# Fitting a helical minibinder to an Acorus Tify domain-containing protein

A site rich in leucine, isoleucine and aromatic residues, with charged groups among them, poses a chemical problem: a binder must cover the nonpolar surface without leaving polar atoms buried and unpaired. Here the site belonged to a Tify domain-containing protein from Acorus, and the sequence used may represent a single domain.

Target sequence: MRQTGSNSGLRFEREKMGSEPSEKTASDGLNLNVKTLLSTGLLEGISVRYIHHGRNKELPGIIKGVDYCCGCTECNFNQVFSARKFEAHAGSKSSHSNNHIFLKNGKSLHNVVKKLGDLSLESIGEVIEGVIGERPNFECYEAWKDEALESV

The starting minibinder had 73 residues and approached the site mainly through its first helix.

Starting sequence: SELARLQRERLRLQMQDFLIFYYYITLILQAKAKGDSKASKARIAKLKREYQAEITPVEKGKREVRAKIRALQ

Predicted structure:
């Protein structure tokens, strides 16, 4: 766990950079959202499904970059969509696409981001497998990390 | 098994690496976006030092686990 000898959680979750919002949540300074999480490559190649509750609107997909390769019979993984376009391709008019894109374990990407933002290091390995439901793509993450380190 | 234990520990350390790096790179990029002022450069240097302090024990743990896994194979 974290520095100062404390195992009280990840420090970065409690800090926010820039102007101070009066929000009551743990620090939004991490600014972990679905698009930024996907940009890390951590979930590259992981299967998802777009599901809009009870409307028979489902599309299989695979995470590619910050987008989704649609696996429906028409696309056959040859079309790449942003989250909003993936939702529109499913025929849905929702404004919260990330609440409707699910991992195999039934958790939405919105929920994954929220859980990652609340992580404590002592439980991290168990939580990740519970949150994502499969082993992350650490090779892709390491490639992204190397590139990001070169840019700073 | 010992291998299974070590593989779980490697996973834990890999996720620590991810969470630490994502936190600091986000802040560093935000600071860079504010311009190239003396204050921004000082902020970035501080964030890099904090990152190194946080990541060093994780990197050490990853090396140790990797060596133990290699020794079992």
């Amino acid at each position: 766990m974290r520095q100062t000898g404390s195992n009280s959680g990840l420090r970065f979750e409690r800090e926010k950079m820039g102007s101070e919002p009066s929000e009551k949540t743990a620090s939004d300074g991490l600014n972990l959202n679905v698009k930024t999480l996907l940009s890390t490559g951590l979930l590259e190649g992981i299967s998802v499904r777009y599901i809009h509750h009870g409307r028979n609107k489902e599309l299989p997909g695979i995470i590619k970059g910050v987008d989704y390769c649609c696996g429906c019979t028409e696309c056959n993984f040859n079309q790449v969509f942003s989250a909003r376009k993936f939702e529109a391709h499913a025929g849905s008019k929702s404004s919260h696409s990330n609440n409707h894109i699910f991992l195999k374990n039934g958790k939405s990407l919105h929920n994954v981001v929220k859980k990652l933002g609340d992580l404590s290091l002592e439980s991290i390995g168990e939580v990740i497998e519970g949150v994502i439901g499969e082993r992350p793509n650490f090779e892709c993450y390491e490639a992204w990390k190397d590139e990001a380190l070169e840019s700073v | 098994s010992e291998l299974a234990r070590l593989q779980r520990e490697r996973l834990r350390l890999q996720m620590q690496d991810f969470l630490i790096f994502y936190y600091y790179i986000t802040l560093i990029l935000q600071a860079k976006a504010k311009g190239d002022s003396k204050a921004s450069k000082a902020r970035i240097a501080k964030l890099k030092r904090e990152y190194q302090a946080e990541i060093t024990p994780v990197e050490k743990g990853k090396r140790e686990v990797r060596a133990k896994i290699r020794a079992l194979q």

All structures and binding effects were computed rather than measured. Each design was made from the best design so far and compared with it, and every mutation was in the binder.

## 1. Lys48→Glu and Glu54→Ile

These second-helix mutations were predicted to impair binding. Lys48 had packed against the target's Val152 and hydrogen-bonded to its backbone, whereas Glu54 had no steady partner. Glutamate cannot donate that bond, a possible cause, but the variant could not be placed reliably.

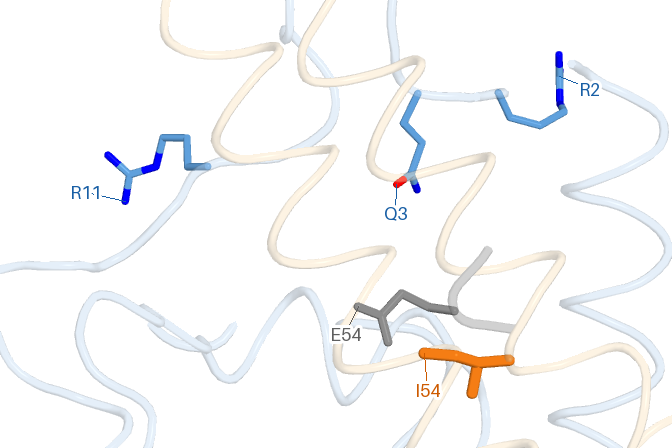
Glu54→Ile with target Arg2, Gln3 and Arg11; close-ups show the old side chain in gray, the new one in orange and target residues in blue. Here and below, any dashes link polar atoms that lie close in one sampled model; the text goes by what most predictions agree on, which may be fewer bonds.

## 2. Phe18→Leu and Tyr23→Leu

With two leucines in the first helix, the modelled interaction became far weaker. Phe18 had nestled among target Leu37, Thr40, Leu42 and Tyr141, while Tyr23 had touched target Leu30 and hydrogen-bonded to Glu15. Leucine offers neither a broad ring nor a hydroxyl, so either loss could have mattered.

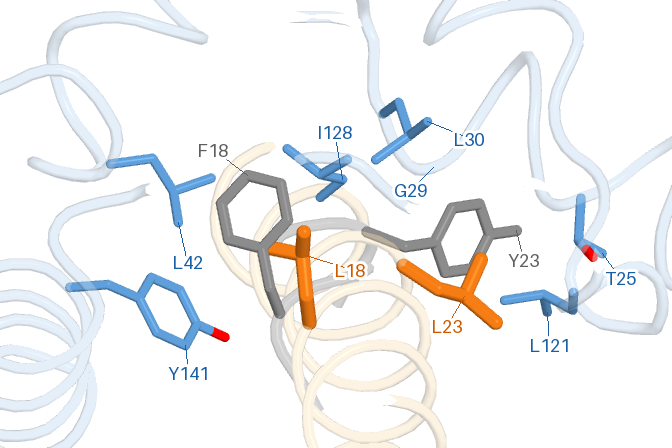
Phe18→Leu and Tyr23→Leu with target Leu30, Leu42 and Tyr141.

## 3. Gln14→Tyr and Phe18→Trp

This design was expected to be a weaker binder. Gln14 had rested on the target's Phe138, near the pocket holding Phe18. Enlarging two side chains one helical turn apart may have caused crowding, although no dependable pose emerged to implicate either.

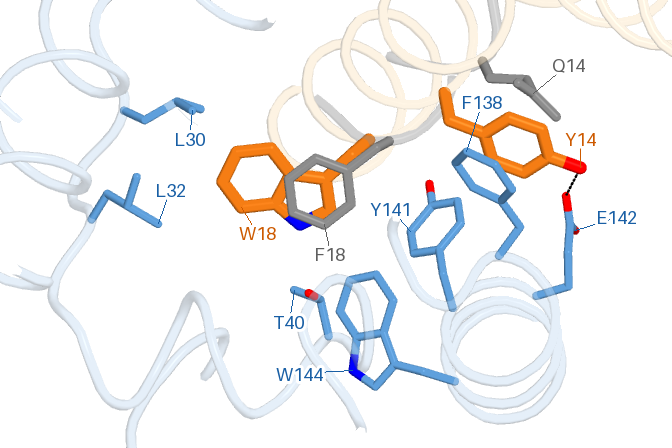
Gln14→Tyr and Phe18→Trp with target Thr40, Phe138 and Tyr141.

## 4. Phe18→Ile and Ala53→Val

The pair was computed to be strongly unfavorable. Ala53, in the second helix, had made no lasting target contact, so suspicion fell on the lost ring beside target Leu37 and Tyr141. However, both new residues are β-branched and could also have destabilized their helices.

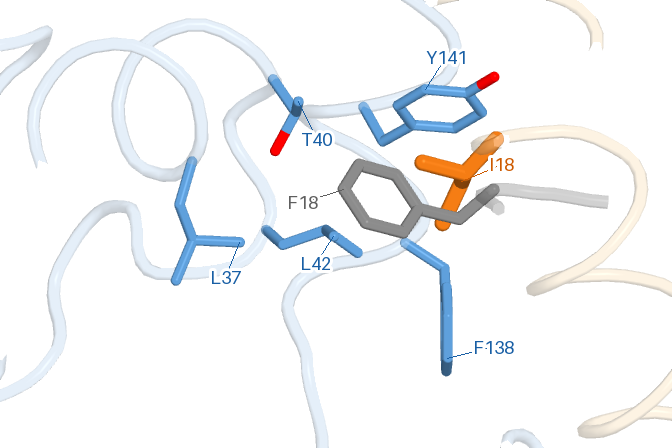
Phe18→Ile with target Leu37, Thr40, Leu42 and Tyr141.

## 5. Phe18→Met and Tyr23→Met

The double methionine variant was predicted to bind much more weakly. Its placement was uncertain, but flexible chains probably substituted poorly for the rigid rings that had met target Tyr141 and Leu30.

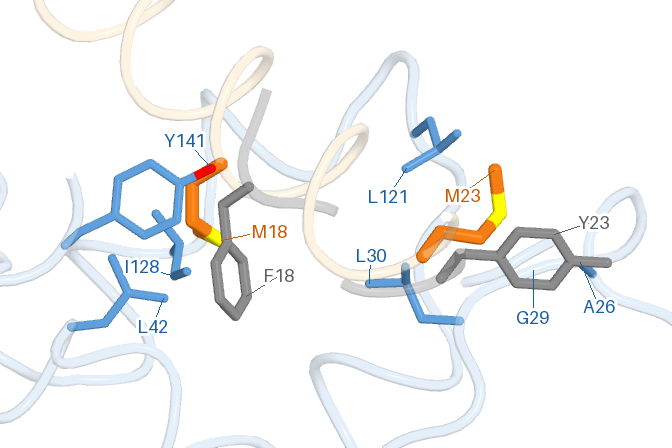
Phe18→Met and Tyr23→Met with target Leu30, Leu42 and Tyr141.

## 6. Asp17→Trp

This single mutation was predicted to impair binding severely. From the first helix, Asp17 had formed a salt bridge with target Lys145 and hydrogen bonds with Tyr141. A bulky, neutral indole cannot replace that charge pairing, which apparently outweighed any repulsion from the target's nearby Glu142.

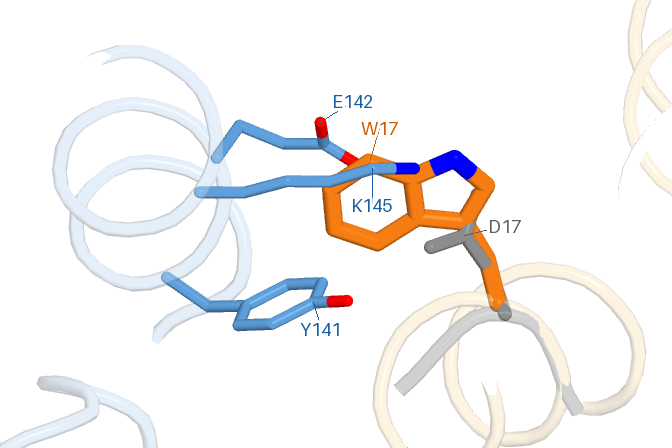
Asp17→Trp, laid onto the earlier design's pose, with target Tyr141, Glu142 and Lys145.

## 7. Tyr22→Arg

Arginine made the modelled interaction much weaker. Tyr22 had lain against target Leu30, Leu32, Thr36 and Thr40, hydrogen-bonding to Thr36. No trustworthy pose remained, but burying a charge among those leucines would probably have been costly.

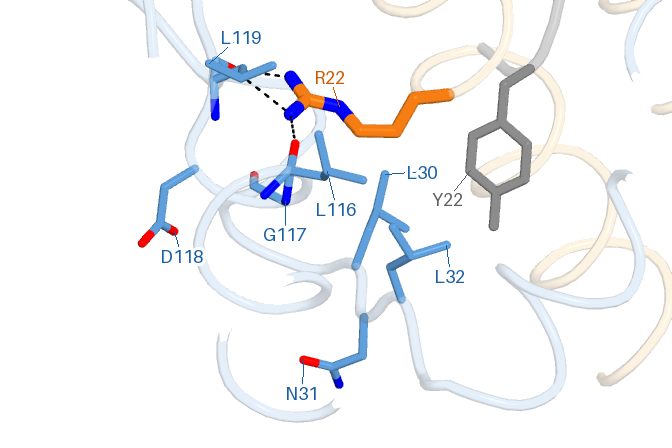
Tyr22→Arg with target Leu30, Asn31 and Leu32.

## 8. Phe18→Leu and Lys32→Tyr

A far weaker binder was expected from this combination. Besides removing the ring at position 18, it took away the lysine that had hydrogen-bonded to the backbone of target Ser151. The two effects could not be separated.

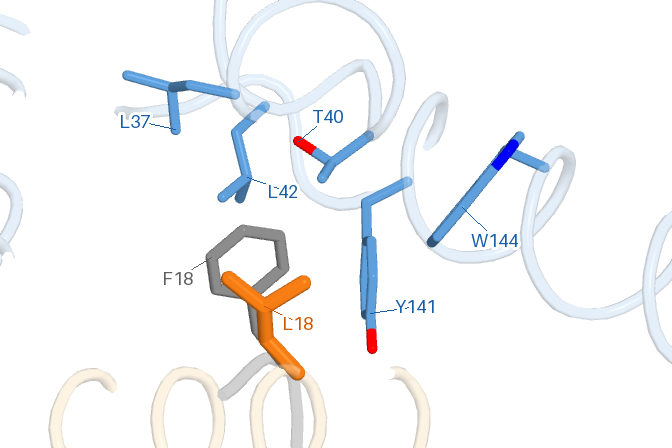
Phe18→Leu with target Leu37, Leu42 and Tyr141.

## 9. Phe18→Met

On its own, this mutation was computed to be unfavorable. Methionine is nonpolar, so the pocket between target Leu37 and Tyr141 seemed to need a ring's size or shape as well. The larger penalty in design 5 suggested that replacing Tyr23 had added a cost.

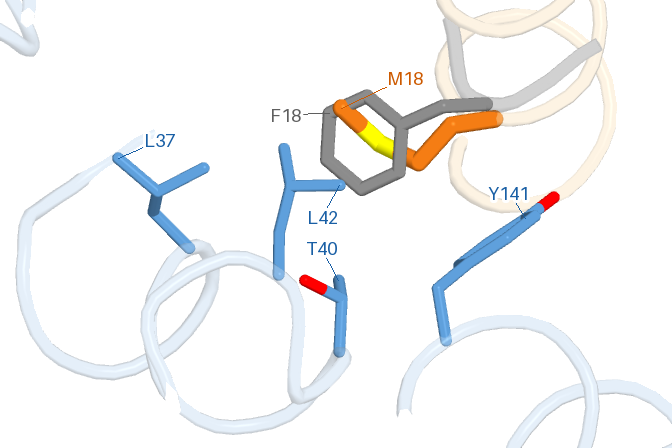
Phe18→Met with target Leu37, Thr40, Leu42 and Tyr141.

## 10. Gln16→Leu and Tyr23→Ile

Together these mutations weakened the modelled interaction. Gln16 had leaned on target Ile124, a plausible neighbor for leucine. Isoleucine, however, could not retain the hydrogen bond from Tyr23 to target Glu15, though an unresolved pose left the cause open.

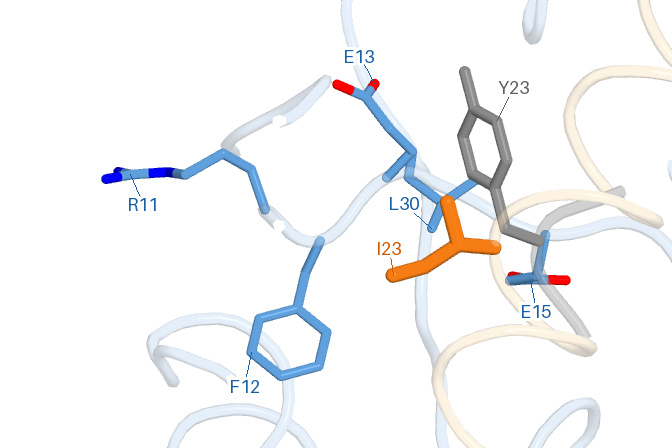
Tyr23→Ile with target Phe12, Glu15 and Leu30.

## 11. Thr26→Val

The valine variant was predicted to bind more weakly. Thr26, in the first helix, had only grazed target Gly29, Leu30 and Asn31. Valine has a similar shape without the hydroxyl, and such sparse contacts did not explain the loss. The starting sequence remained the best design so far.

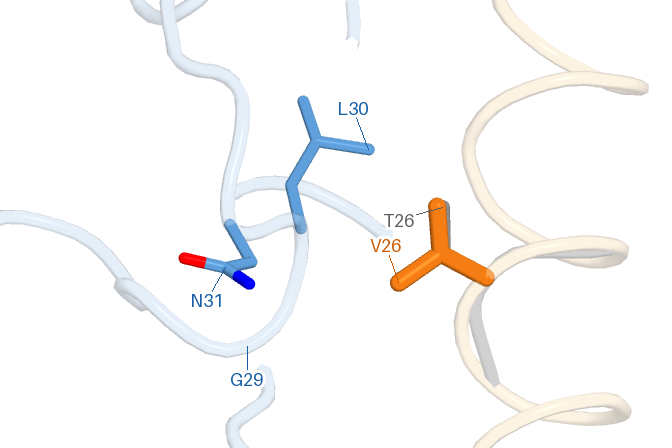
Thr26→Val, laid onto the earlier design's pose, with target Gly29, Leu30 and Asn31.

## 12. Leu19→Tyr and Phe21→Met

This pair was predicted to improve binding greatly, and both mutations were carried forward. Leu19 had packed against target Leu119 and Ile124. Tyrosine kept Ile124, reached Ser120 and Leu121, and hydrogen-bonded to the Leu119 backbone. Loops often expose backbone polar groups, so a ring tipped with a hydroxyl plausibly suited this spot.

Met21 retained the phenylalanine's contacts with target Tyr141, Trp144, Lys145 and Leu149 but lost Ala148. The binder also shifted, and its Tyr22 traded a hydrogen bond to target Thr36 for one to the Asn33 backbone. Neither mutation could be credited alone.

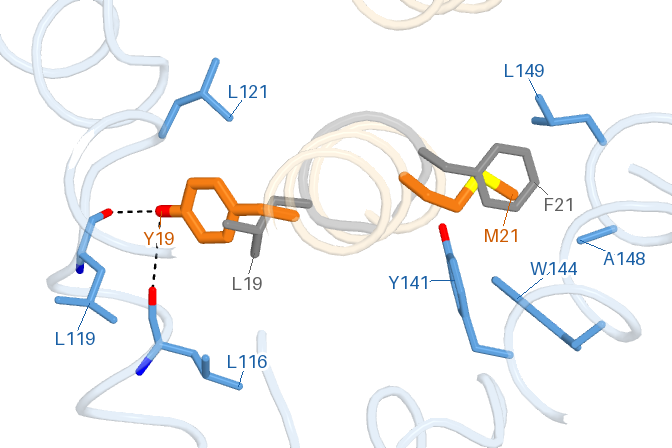
Leu19→Tyr and Phe21→Met with target Leu119, Leu121, Tyr141 and Trp144.

## 13. Leu29→Lys

The modelled interaction grew stronger, making this the best design so far. Leu29 had merely brushed target Val152, and lysine found no steady partner. Lysine may have suited an exposed position better, or the benefit may have been indirect: binder Tyr22 regained target Thr40 while losing Asn33 and Leu37, and binder Ile25 gained target Ala148.

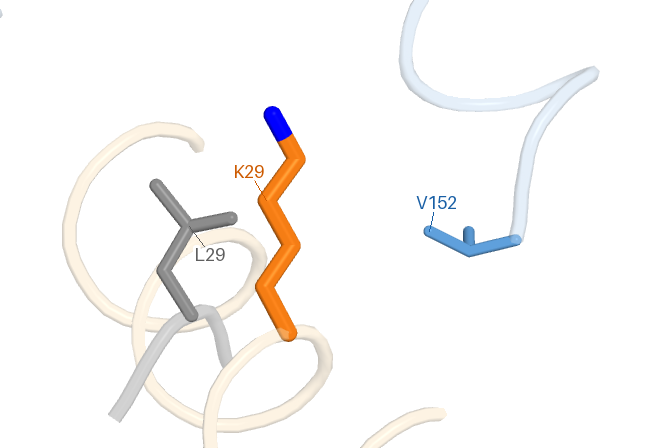
Leu29→Lys with target Val152.

## 14. Asp17→Tyr and Ile25→Pro

These mutations were computed to be highly unfavorable and were discarded. Tyrosine removed the charge paired with target Lys145. Ile25 had packed against target Trp144, Ala148 and Val152, and proline, lacking a backbone NH, probably distorted the first helix there.

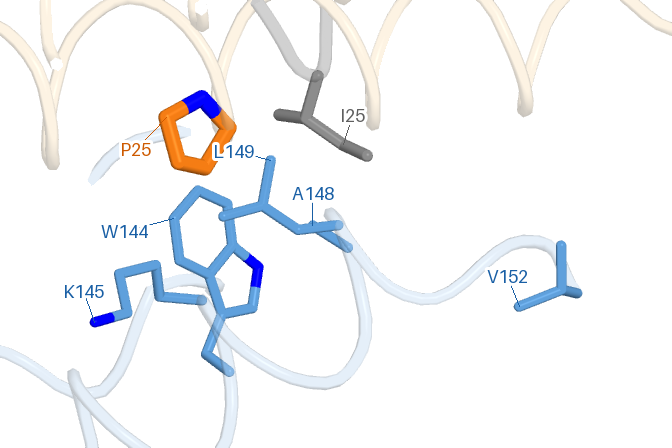
Ile25→Pro with target Trp144, Ala148 and Val152.

## 15. Met21→Ala

Predicted binding was essentially unchanged, and methionine was retained. Alanine kept only target Lys145, giving up Tyr141, Trp144 and Leu149. The binder shifted, bringing its Ile25 onto target Leu149 and its Lys29 onto Val152, which may have compensated. Bulk at position 21 thus appeared dispensable.

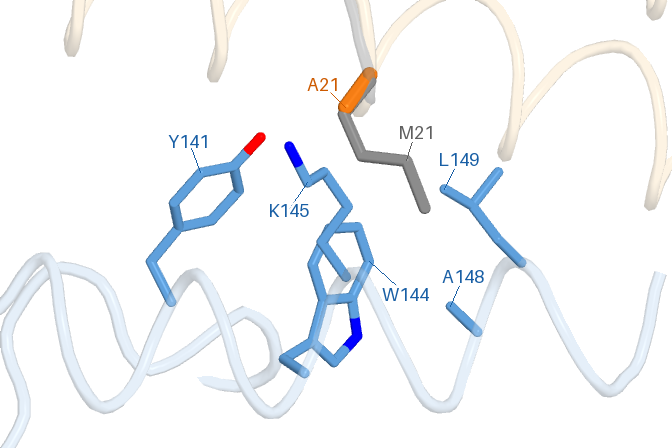
Met21→Ala with target Tyr141, Trp144, Lys145 and Leu149.

## 16. Phe18→Trp and Tyr22→Val

This design was predicted to bind more tightly and became the best design so far. Trp18 kept the phenylalanine's contacts with target Leu37, Leu42 and Tyr141, extended to Leu30, Leu32 and Ile124, and hydrogen-bonded to Thr40. Val22 touched only target Leu30, relinquishing the tyrosine's hold on Leu32, Thr36 and Thr40.

Shrinking residue 22 probably made room for the indole one turn away. That would fit the weaker prediction for design 3, where tryptophan sat beside Tyr22, although other positions also differed there.

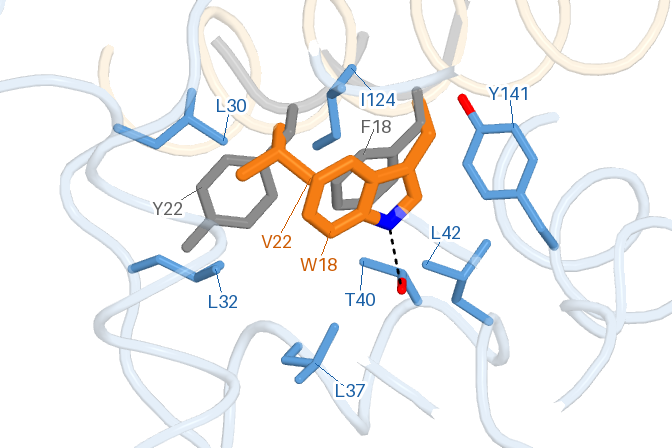
Phe18→Trp and Tyr22→Val with target Leu30, Leu32, Thr40 and Tyr141.

## 17. Lys32→Val and Glu50→Ile

The modelled interaction stayed about the same, so neither mutation was kept. Valine lost the lysine's hydrogen bond to the backbone of target Ser151. In the second helix, Ile50 touched target Glu23, where glutamate had lacked a steady partner. These peripheral changes may have been minor or may have cancelled.

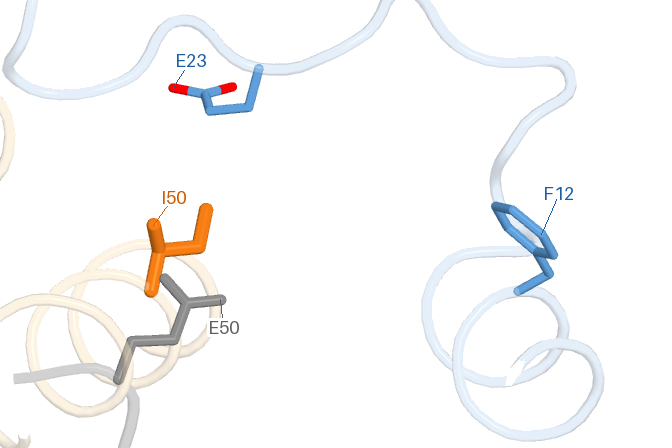
Glu50→Ile with target Phe12 and Glu23.

## 18. Arg12→Gln and Glu54→Asp

This pair was computed to be neutral and was not adopted. Gln12 settled against target Gly125, which arginine had scarcely reached, and Asp54 gained a contact with target Leu10. Neither added a hydrogen bond or salt bridge, perhaps explaining the lack of benefit.

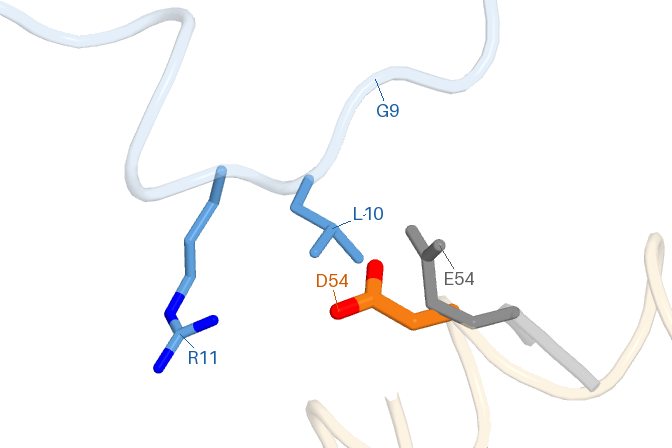
Glu54→Asp with target Gly9, Leu10 and Arg11.

## What the target favored

Design 16 was the best overall, carrying Phe18→Trp, Leu19→Tyr, Phe21→Met, Tyr22→Val and Leu29→Lys. Its interface was modelled with confidence, and it was expected to be a far stronger binder than the starting design.

Final sequence: SELARLQRERLRLQMQDWYIMVYYITLIKQAKAKGDSKASKARIAKLKREYQAEITPVEKGKREVRAKIRALQ

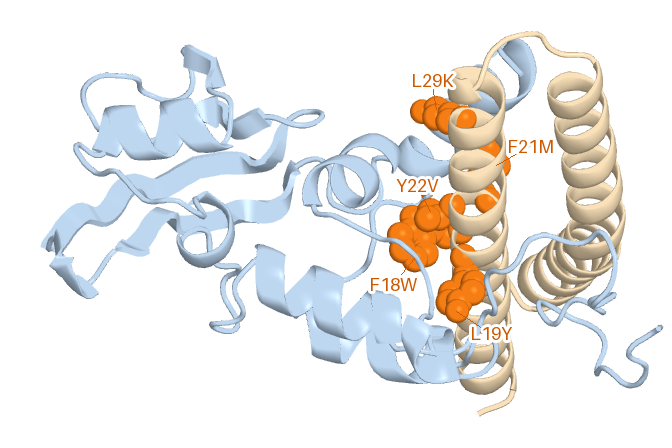
The final complex, with the target in pale blue, the binder in pale orange and side chains that differ from the start as orange spheres.

The predictions favored a first helix with an aromatic ring at position 18, in the target's leucine-lined pocket, and did best with tryptophan there beside a small nonpolar residue at 22. They favored aspartate at 17, facing target Lys145, and designs with tyrosine at 19, reaching the target's Leu119 backbone, and at 23, against its Leu30. Binder Leu11 and Met15 covered target Ile128 and Phe138, though neither was varied. Position 21 accepted methionine or alanine, lysine was preferred to leucine at 29, and threonine to valine at 26.

The predictions argued against aliphatic residues at 18, bulky neutral ones at 17 and arginine at 22. Proline at 25 and glutamate at 48 also looked best avoided, although each was tested only alongside another mutation.